# Reading a nanobody interface on a ketoacyl synthase domain

The surface covered by this nanobody (VHH) is built from short helices and the loops between them. It offers nonpolar side chains, a histidine, an exposed glutamate and a run of accessible backbone carbonyls. It belongs to a beta-ketoacyl-[acyl-carrier-protein] synthase III C-terminal domain-containing protein from the Terrabacteria group.

Target sequence: MKERLDPVTLPNFLRVIHGACERSGYSPEAIDFLAVLHTKRSLHDQLLAALGLRDDQSVYLDHTGHISAADPLIALYEGRRTGRLREGALAVAASAGTGYSWGAVAIEWGER

Starting nanobody: EVQLVESGGGLVQAGGSLRLSCVASGITIRSRIMAWYRQPPGNERDWVATIRGDSTFYADSVKGRFTVSRDNAKNTLYLQMNSLEPEDTATYYCWDLRTMIWGQGTLVTVSS

In silico complex, binder last:
């Protein structure tokens, strides 16, 4: 089944990110922080650029070959710790290619 | 109804230049995040360039050769393509992030 998974690609990331924003009532243009599954730096940088986000609106995890449900959570914690993710920000956590599904969730950081 | 209409494609020799236009209706392009994508024959759509406000972002394969811009008075997005190479052959699509709407595409063929 992993051999038949959609590749970790820019279009697939964009599709799930947009879907998460739409399901949560947000424009993808409102994204303040992106927490994505660890992938190659070139794809990470391209995803930010394709969304018009600066490098400081994400955290690149320095783990080679790692694909884990924990990666977006780790990126969120690092973003908060380093001040890149502030209270009131719209964060999107996205995972691509894990198991057999693509997923993303939109999070109002620090909201009650 | 939102529409994006691309034009300016055609046949051009390697090393040549071409300017693509994307006329928008149903939306005002000012300050929106908009992009150009391209689909080479038999391949998936690849990201080319994004514009957000005054900021521009480019795929590595086109940096220094392509320039995205907009004319707010004409509600038109442009892609200036210089130093064209055969691998730039593709159908080029204008895209709006907020609505996820694509144009119909304009074909660019770069002769070897």
């Amino acid at each position: 089944m992993k051999e038949r998974l959609d590749p970790v690609t820019l279009p697939n990331f964009l599709r799930v990110i947009h879907g998460a924003c739409e399901r949560s009532g947000y424009s993808p243009e409102a994204i303040d922080f992106l927490a994505v599954l660890h992938t190659k730096r070139s794809l990470h940088d391209q995803l930010l650029a394709a969304l018009g986000l600066r490098d400081d609106q994400s955290v690149y995890l320095d783990h080679t070959g790692h694909i884990s449900a924990a990666d977006p959570l780790i990126a969120l914690y690092e973003g908060r710790r380093t001040g890149r993710l502030r209270e009131g920000a719209l964060a999107v956590a996205a995972s691509a290619g894990t198991g057999y599904s693509w997923g993303a969730v939109a999070i109002e950081w620090g909201e009650r | 109804e939102v529409q994006l209409v691309e034009s300016g494609g055609g046949l051009v020799q390697a090393g040549g230049s071409l300017r693509l236009s994307c006329v928008a209706s149903g939306i005002t392009i000012r300050s929106r995040i908009m992009a150009w994508y391209r689909q080479p024959p038999g391949n998936e759509r690849d990201w080319v360039a994004t514009i957000r406000g005054d900021s521009t972002f480019y795929a590595d394969s086109v940096k220094g050769r392509f320039t995205v811009s907009r004319d707010n008075a004409k509600n038109t997005l442009y892609l200036q393509m210089n130093s064209l190479e055969p691998e730039d052959t593709a159908t080029y699509y204008c895209w709006d992030l907020r609505t996820m709407i694509w144009g119909q595409g304009t074909l660019v063929t770069v002769s070897s």

All structures and outcomes here are computed predictions, and none has been checked by experiment. Numbering runs sequentially along each chain and follows no antibody scheme.

At the start, the binder's framework residues Y37 and W47 lay against target L14 and against L10, Q46, A49 and A50, respectively. CDR2 covered target A49, A50 and G52, while CDR1 and CDR3 converged on target E29, with CDR3 extending to H18, P28 and L51. A script chose the substitutions, making each candidate from the best design so far.

## 1. R52F

With R52F, predicted binding deteriorated sharply relative to the starting design. Binder R52, in CDR2, had rested on target G52 and hydrogen-bonded to its backbone. The candidate had no reliable pose, perhaps because a phenyl ring cannot donate that bond. The starting design was kept.

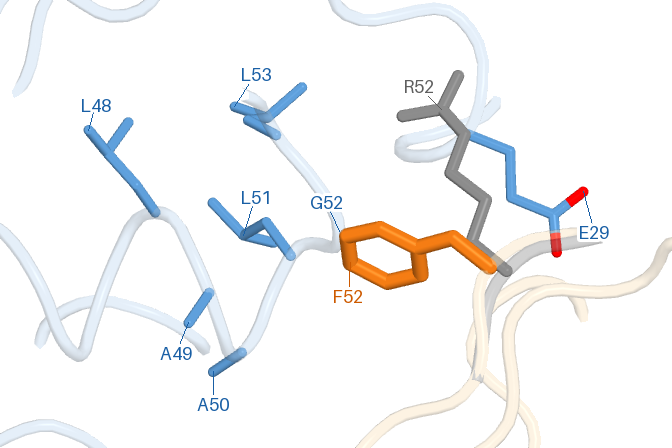
R52F laid onto the earlier pose near target E29 and G52, with the old side chain gray, the new one orange and target residues blue. In every panel, a dashed line is a polar contact in that particular model; some don't hold up in repeat predictions, and the text doesn't count them.

## 2. R98K and M100F

With R98K and M100F in CDR3, the binder was predicted to bind more tightly. K98 gave up the arginine's salt bridge to target E29 but still lay against it, and the backbones of binder K98 and L97 gained hydrogen bonds to target H18. Where M100 had touched only H18, F100 also reached target L14 and R15. A broad ring plausibly covers this helix better, although neither substitution was isolated. Both were carried forward.

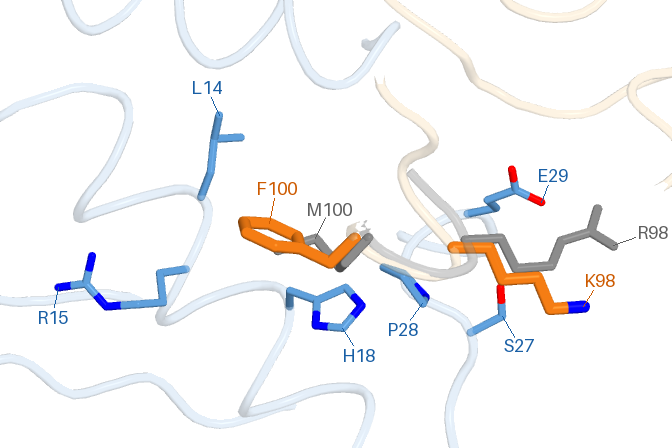
R98K and M100F beside target L14, R15, H18 and E29.

## 3. I33R and K98Y

According to the prediction, I33R with K98Y made the binder much worse at holding the target. Binder I33, in CDR1, had contacted target E29 through both packing and a backbone hydrogen bond, and K98 had flanked the same glutamate. No trustworthy complex emerged. Arginine might seem a natural partner for E29, but either larger side chain could have crowded it.

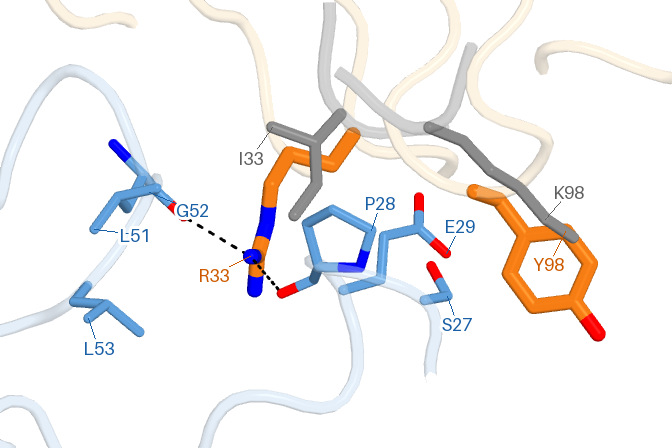
I33R and K98Y around target P28, E29 and L51.

## 4. L97E and T99I

For L97E with T99I, both in CDR3, predicted binding fell steeply. Binder L97 had nestled against target P28, E29 and L51, whereas T99 only grazed H18. The candidate could not be placed with confidence. A carboxylate on a nonpolar patch, next to another glutamate, is the likelier cause.

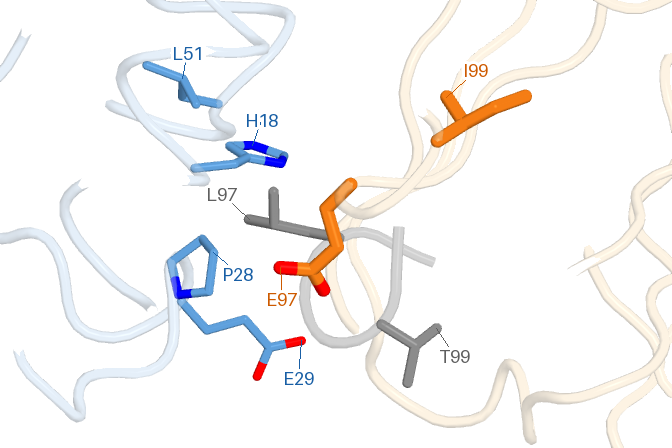
L97E and T99I near target H18, P28, E29 and L51.

## 5. R52E and L97V

With R52E and L97V, the modelled binder appeared to bind far less tightly, and its pose became uncertain. Binder R52 had been hydrogen-bonding to the backbones of target E29 and G52, and glutamate cannot donate to carbonyls. Valine is shorter than leucine and may also have left the P28 and L51 patch underfilled.

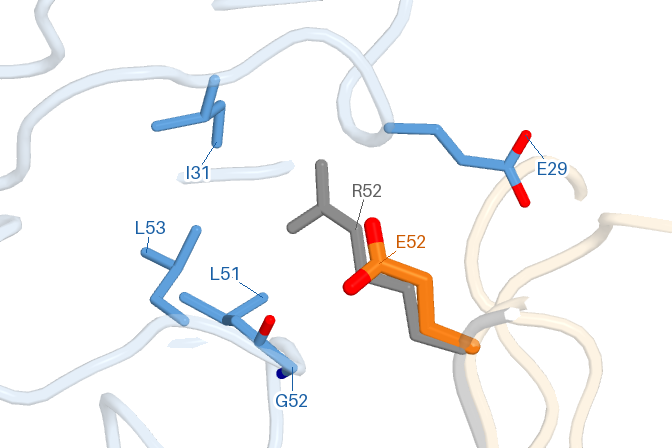
R52E laid onto the earlier pose beside target E29, L51 and G52.

## 6. F57W

The prediction was that F57W made the binder better at holding the target. This CDR2 residue lay on target A49 and G52 both before and after. Nearby, binder T50 moved its hydrogen bond from the backbone of target A50 to that of A49, and Y37 lost touch with target L14. These contacts do not clearly explain the gain, though a wider ring may cover the small alanine and glycine more fully. W57 was retained.

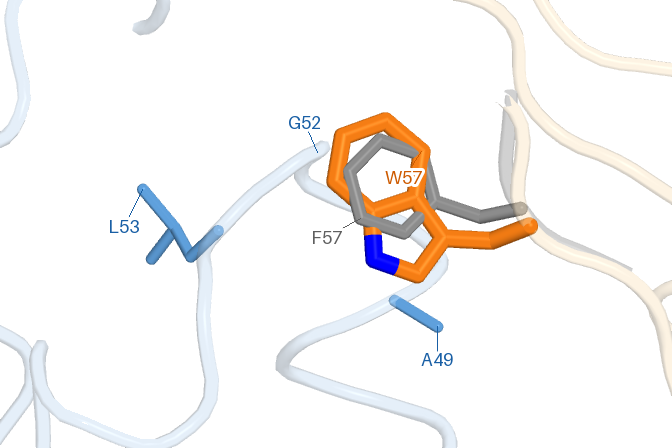
F57W over target A49, G52 and L53.

## 7. W57F and K98S

For W57F with K98S, predicted binding dropped a long way below the best design so far. F57 still touched target A49 and G52, and binder T50 returned its hydrogen bond to A50. S98 kept the backbone bond to target H18 but no longer lay against E29. The candidate thus undid the previous gain and also lost a contact, which suggests that length is useful at position 98.

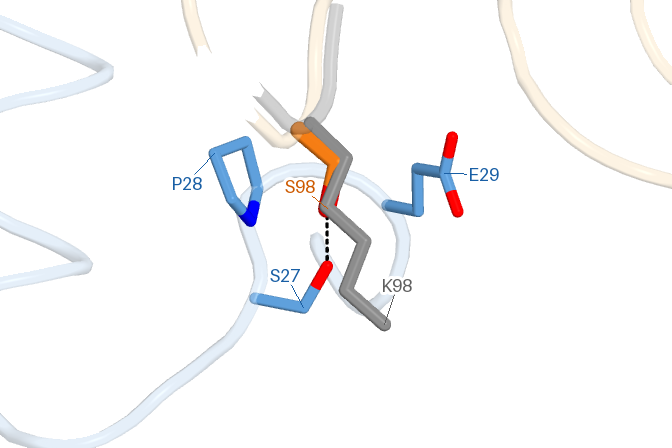
K98S near target S27, P28 and E29.

## 8. I33L and L97E

With I33L and L97E, the binder was expected to bind much less tightly. Binder I33 and L97 had both leaned on target E29 and L51, and no dependable pose survived their replacement. Glutamate at 97 had now accompanied two large losses, consistent with charge repulsion, although the altered branching at 33 may have contributed.

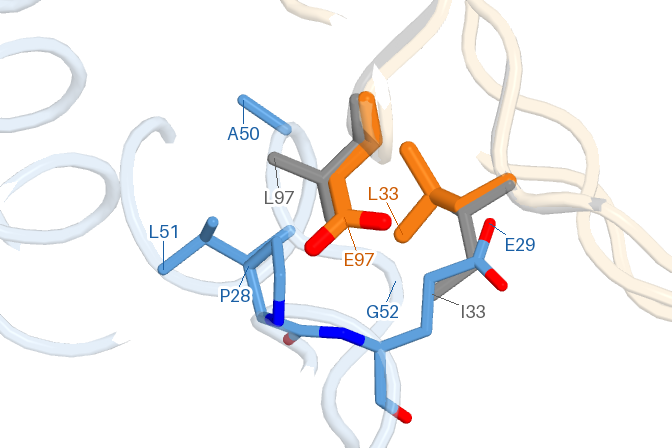
I33L and L97E laid onto the earlier pose near target P28, E29 and L51.

## 9. I33S and W95Y

According to the prediction, I33S with W95Y left the binder far worse at holding the target. Serine removed most of the side chain that had met target E29 and L51, while binder W95, in CDR3, had only brushed target A50. The pose was unresolved, and this pair alone could not show which substitution mattered.

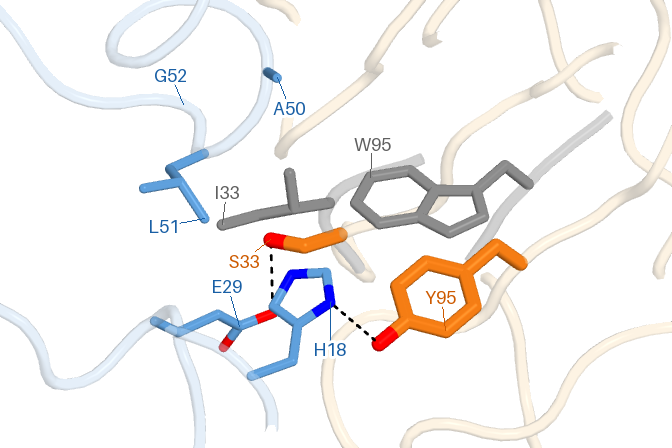
I33S and W95Y near target E29, A50 and L51.

## 10. I33S

For I33S alone, predicted binding again deteriorated severely, with no credible pose. This substitution was therefore enough to account for the preceding loss. Serine has the same backbone available for bonding to target E29, so the missing side-chain bulk or branching probably mattered.

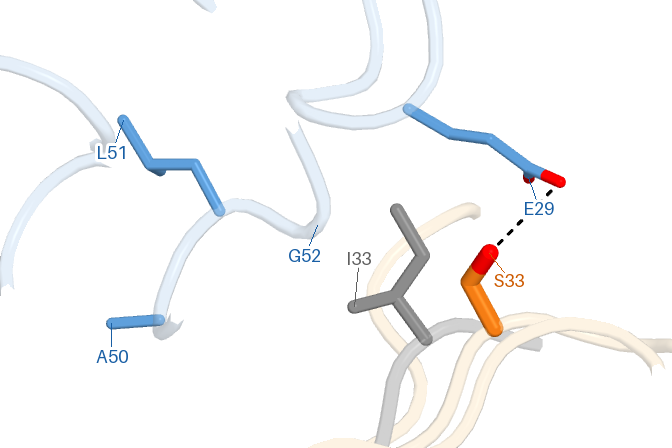
I33S beside target E29, A50, L51 and G52.

## 11. D54S

With D54S, the binder appeared in the model to bind about as tightly as before. Neither residue at this CDR2 position made lasting contact with the target, so the lost charge presumably had little to act on. D54 stayed.

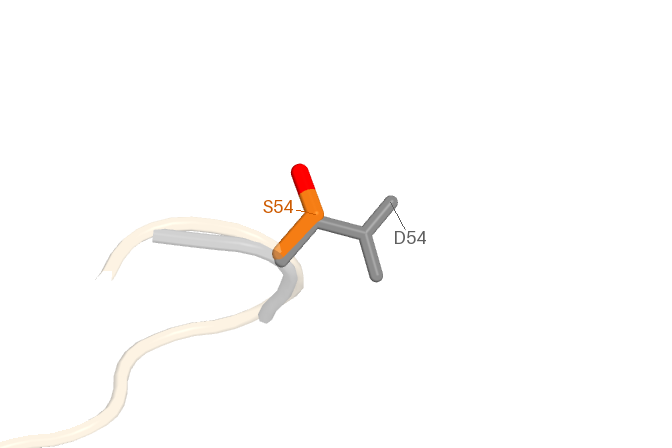
D54S, with no target residue close enough to be drawn.

## 12. L97R and F100W

The prediction was that L97R with F100W made the binder much worse at holding the target, with no well-defined complex. Arginine could in principle pair with target E29, but it also put a charge where leucine had covered P28 and L51. Tryptophan may separately have been too large for the place F100 occupied along target L14, R15 and H18.

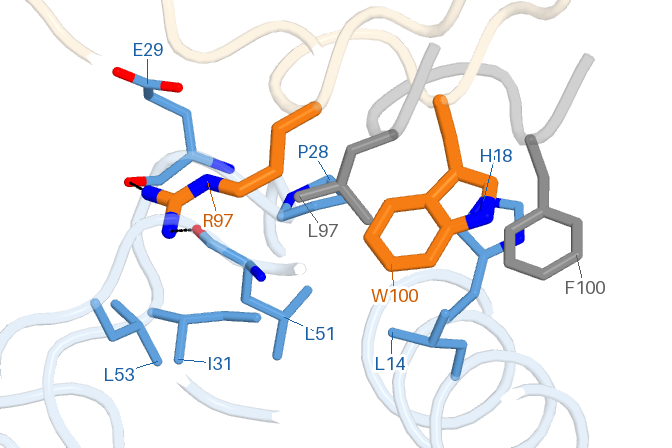
L97R and F100W among target L14, H18, P28, E29 and L51.

## 13. I33T and T50P

For I33T with T50P, predicted binding improved, and the binder shifted on the target. T33 kept its packing and backbone bond to target E29 but let go of L51. Threonine, unlike serine, preserves isoleucine's branching next to the backbone. In CDR2, P50 lacked the hydroxyl that had bonded to target A49, and rested against that residue instead of A50.

Binder Y37 now lay on target A50 and hydrogen-bonded to the backbones of Q46 and A50. In exchange, binder W47, R52 and W57 stopped packing on target A50, G52 and A49, respectively. The gain may have come from this reseating, and cannot be assigned to either substitution alone. Both were carried forward.

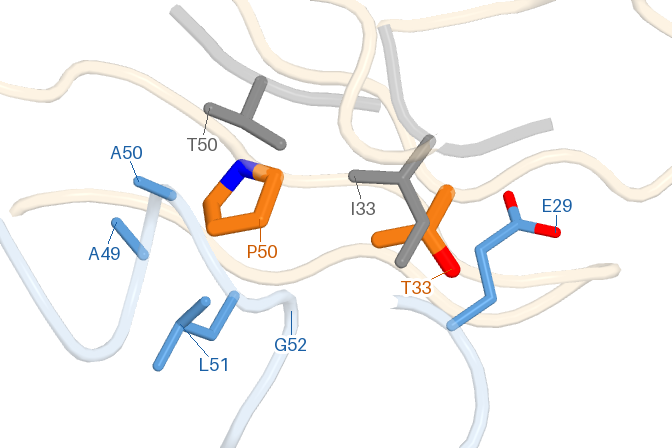
I33T and T50P near target E29, A49, A50 and L51.

## 14. P50K

With P50K, the binder was predicted to bind far less tightly. The compact proline had sat directly on target A49, and the lysine candidate had no convincing pose. A long, charged side chain probably fits poorly in so close a contact.

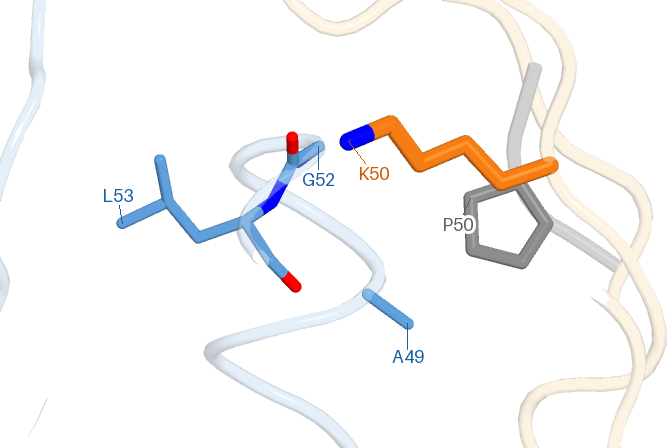
P50K laid onto the earlier pose near target A49, G52 and L53.

## 15. L97P

According to the prediction, L97P made the binder much worse at holding the target and left its placement uncertain. Proline is nonpolar, but it lacks leucine's reach toward target P28, E29 and L51. It also constrains the backbone and may have distorted CDR3.

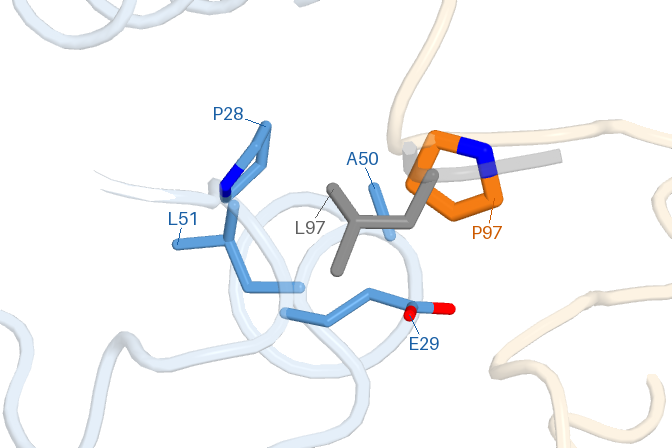
L97P laid onto the earlier pose beside target P28, E29 and L51.

## 16. L97F and F100D

For L97F with F100D, predicted binding declined heavily, again without a reliable pose. In the shifted complex, binder F100 had covered target L14, I17, H18 and P28, a largely nonpolar surface ill suited to aspartate. Phenylalanine may also have overfilled leucine's site, and the two effects cannot be separated.

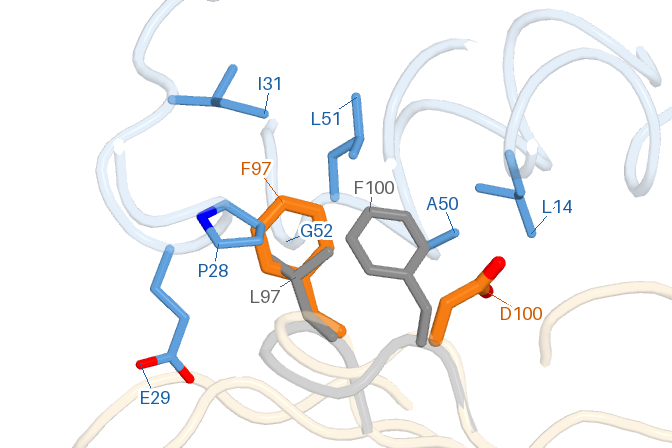
L97F and F100D laid onto the earlier pose near target L14, P28, E29 and L51.

## 17. R52K and F100Q

With R52K and F100Q, the modelled binder appeared to bind roughly as tightly as the best design so far. K52 kept the hydrogen bond to the backbone of target E29 but not that to G52. Q100 touched only target H18, yet hydrogen-bonded to it. Binder K98 regained a backbone bond to H18, while binder W102 left target L10. New polar contacts may have offset the lost packing. Neither substitution was adopted.

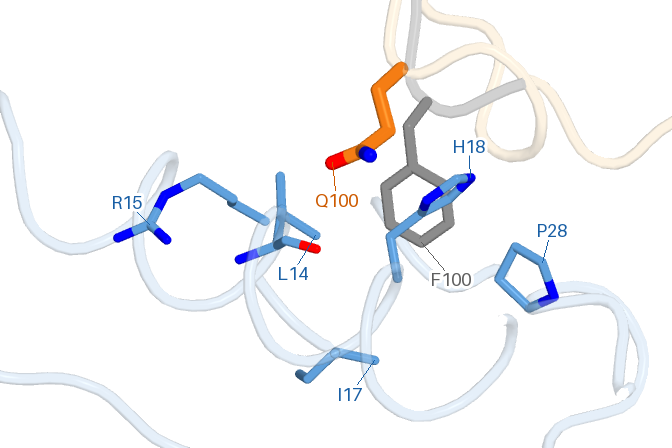
F100Q beside target L14, I17, H18 and P28.

## 18. W57F and K98R

The prediction was that W57F with K98R made the binder far worse at holding the target. Binder W57 had spanned target G52, L53 and R54, and K98 had lain against E29. Although both substitutions restored starting residues, no confident placement was found. Residues that served in the original pose may not suit the shifted one.

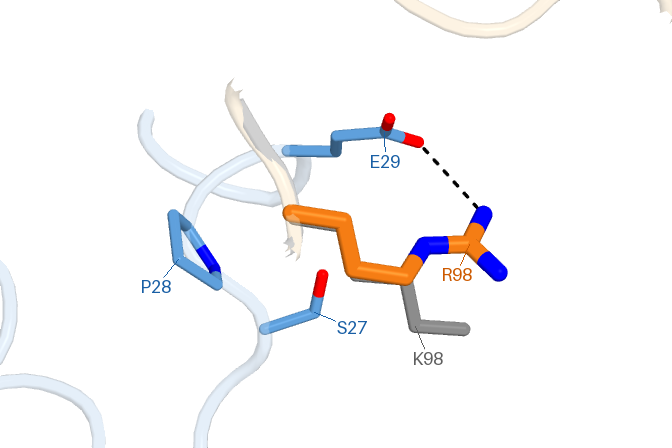
K98R near target S27, P28 and E29.

## The resulting design

The best design overall was candidate 13, carrying I33T, T50P, F57W, R98K and M100F. Its interface was modelled with confidence, and it was predicted to bind far better than the starting nanobody.

Final sequence: EVQLVESGGGLVQAGGSLRLSCVASGITIRSRTMAWYRQPPGNERDWVAPIRGDSTWYADSVKGRFTVSRDNAKNTLYLQMNSLEPEDTATYYCWDLKTFIWGQGTLVTVSS

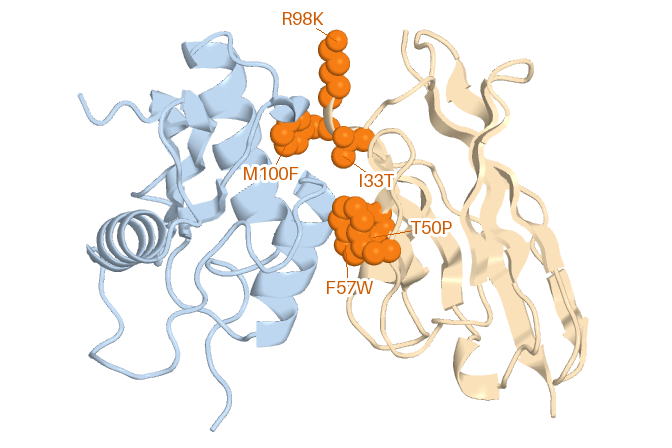
The final complex, with the target pale blue, the binder pale orange and side chains that differ from the start as orange spheres.

## What this target wants from a binder

The predictions favor close, shape-matched packing around target P28, E29 and L51. Binder position 97 did best as leucine, since every candidate that replaced it lost heavily, though only proline was tried alone. Position 33 favored a branched residue, isoleucine or, alongside P50, threonine. Lysine at 98 was retained against E29, but a salt bridge there was not required, and binder D96 remained nearby despite its like charge.

Along target Q46 to R54, the predictions favor aromatic cover and hydrogen bonds to exposed backbone. Binder Y37, W47, W95 and W57 supplied the rings, with a compact residue at 50 and a positively charged donor at 52. At target L14, I17 and H18, position 100 was well served by phenylalanine, while glutamine was tolerated together with K52.

The predictions argue against serine at 33, lysine at 50, phenylalanine at 52 and proline at 97. Less directly, because they were tried only in pairs, they also discourage charged residues at 97 and acidic ones at 52 or 100.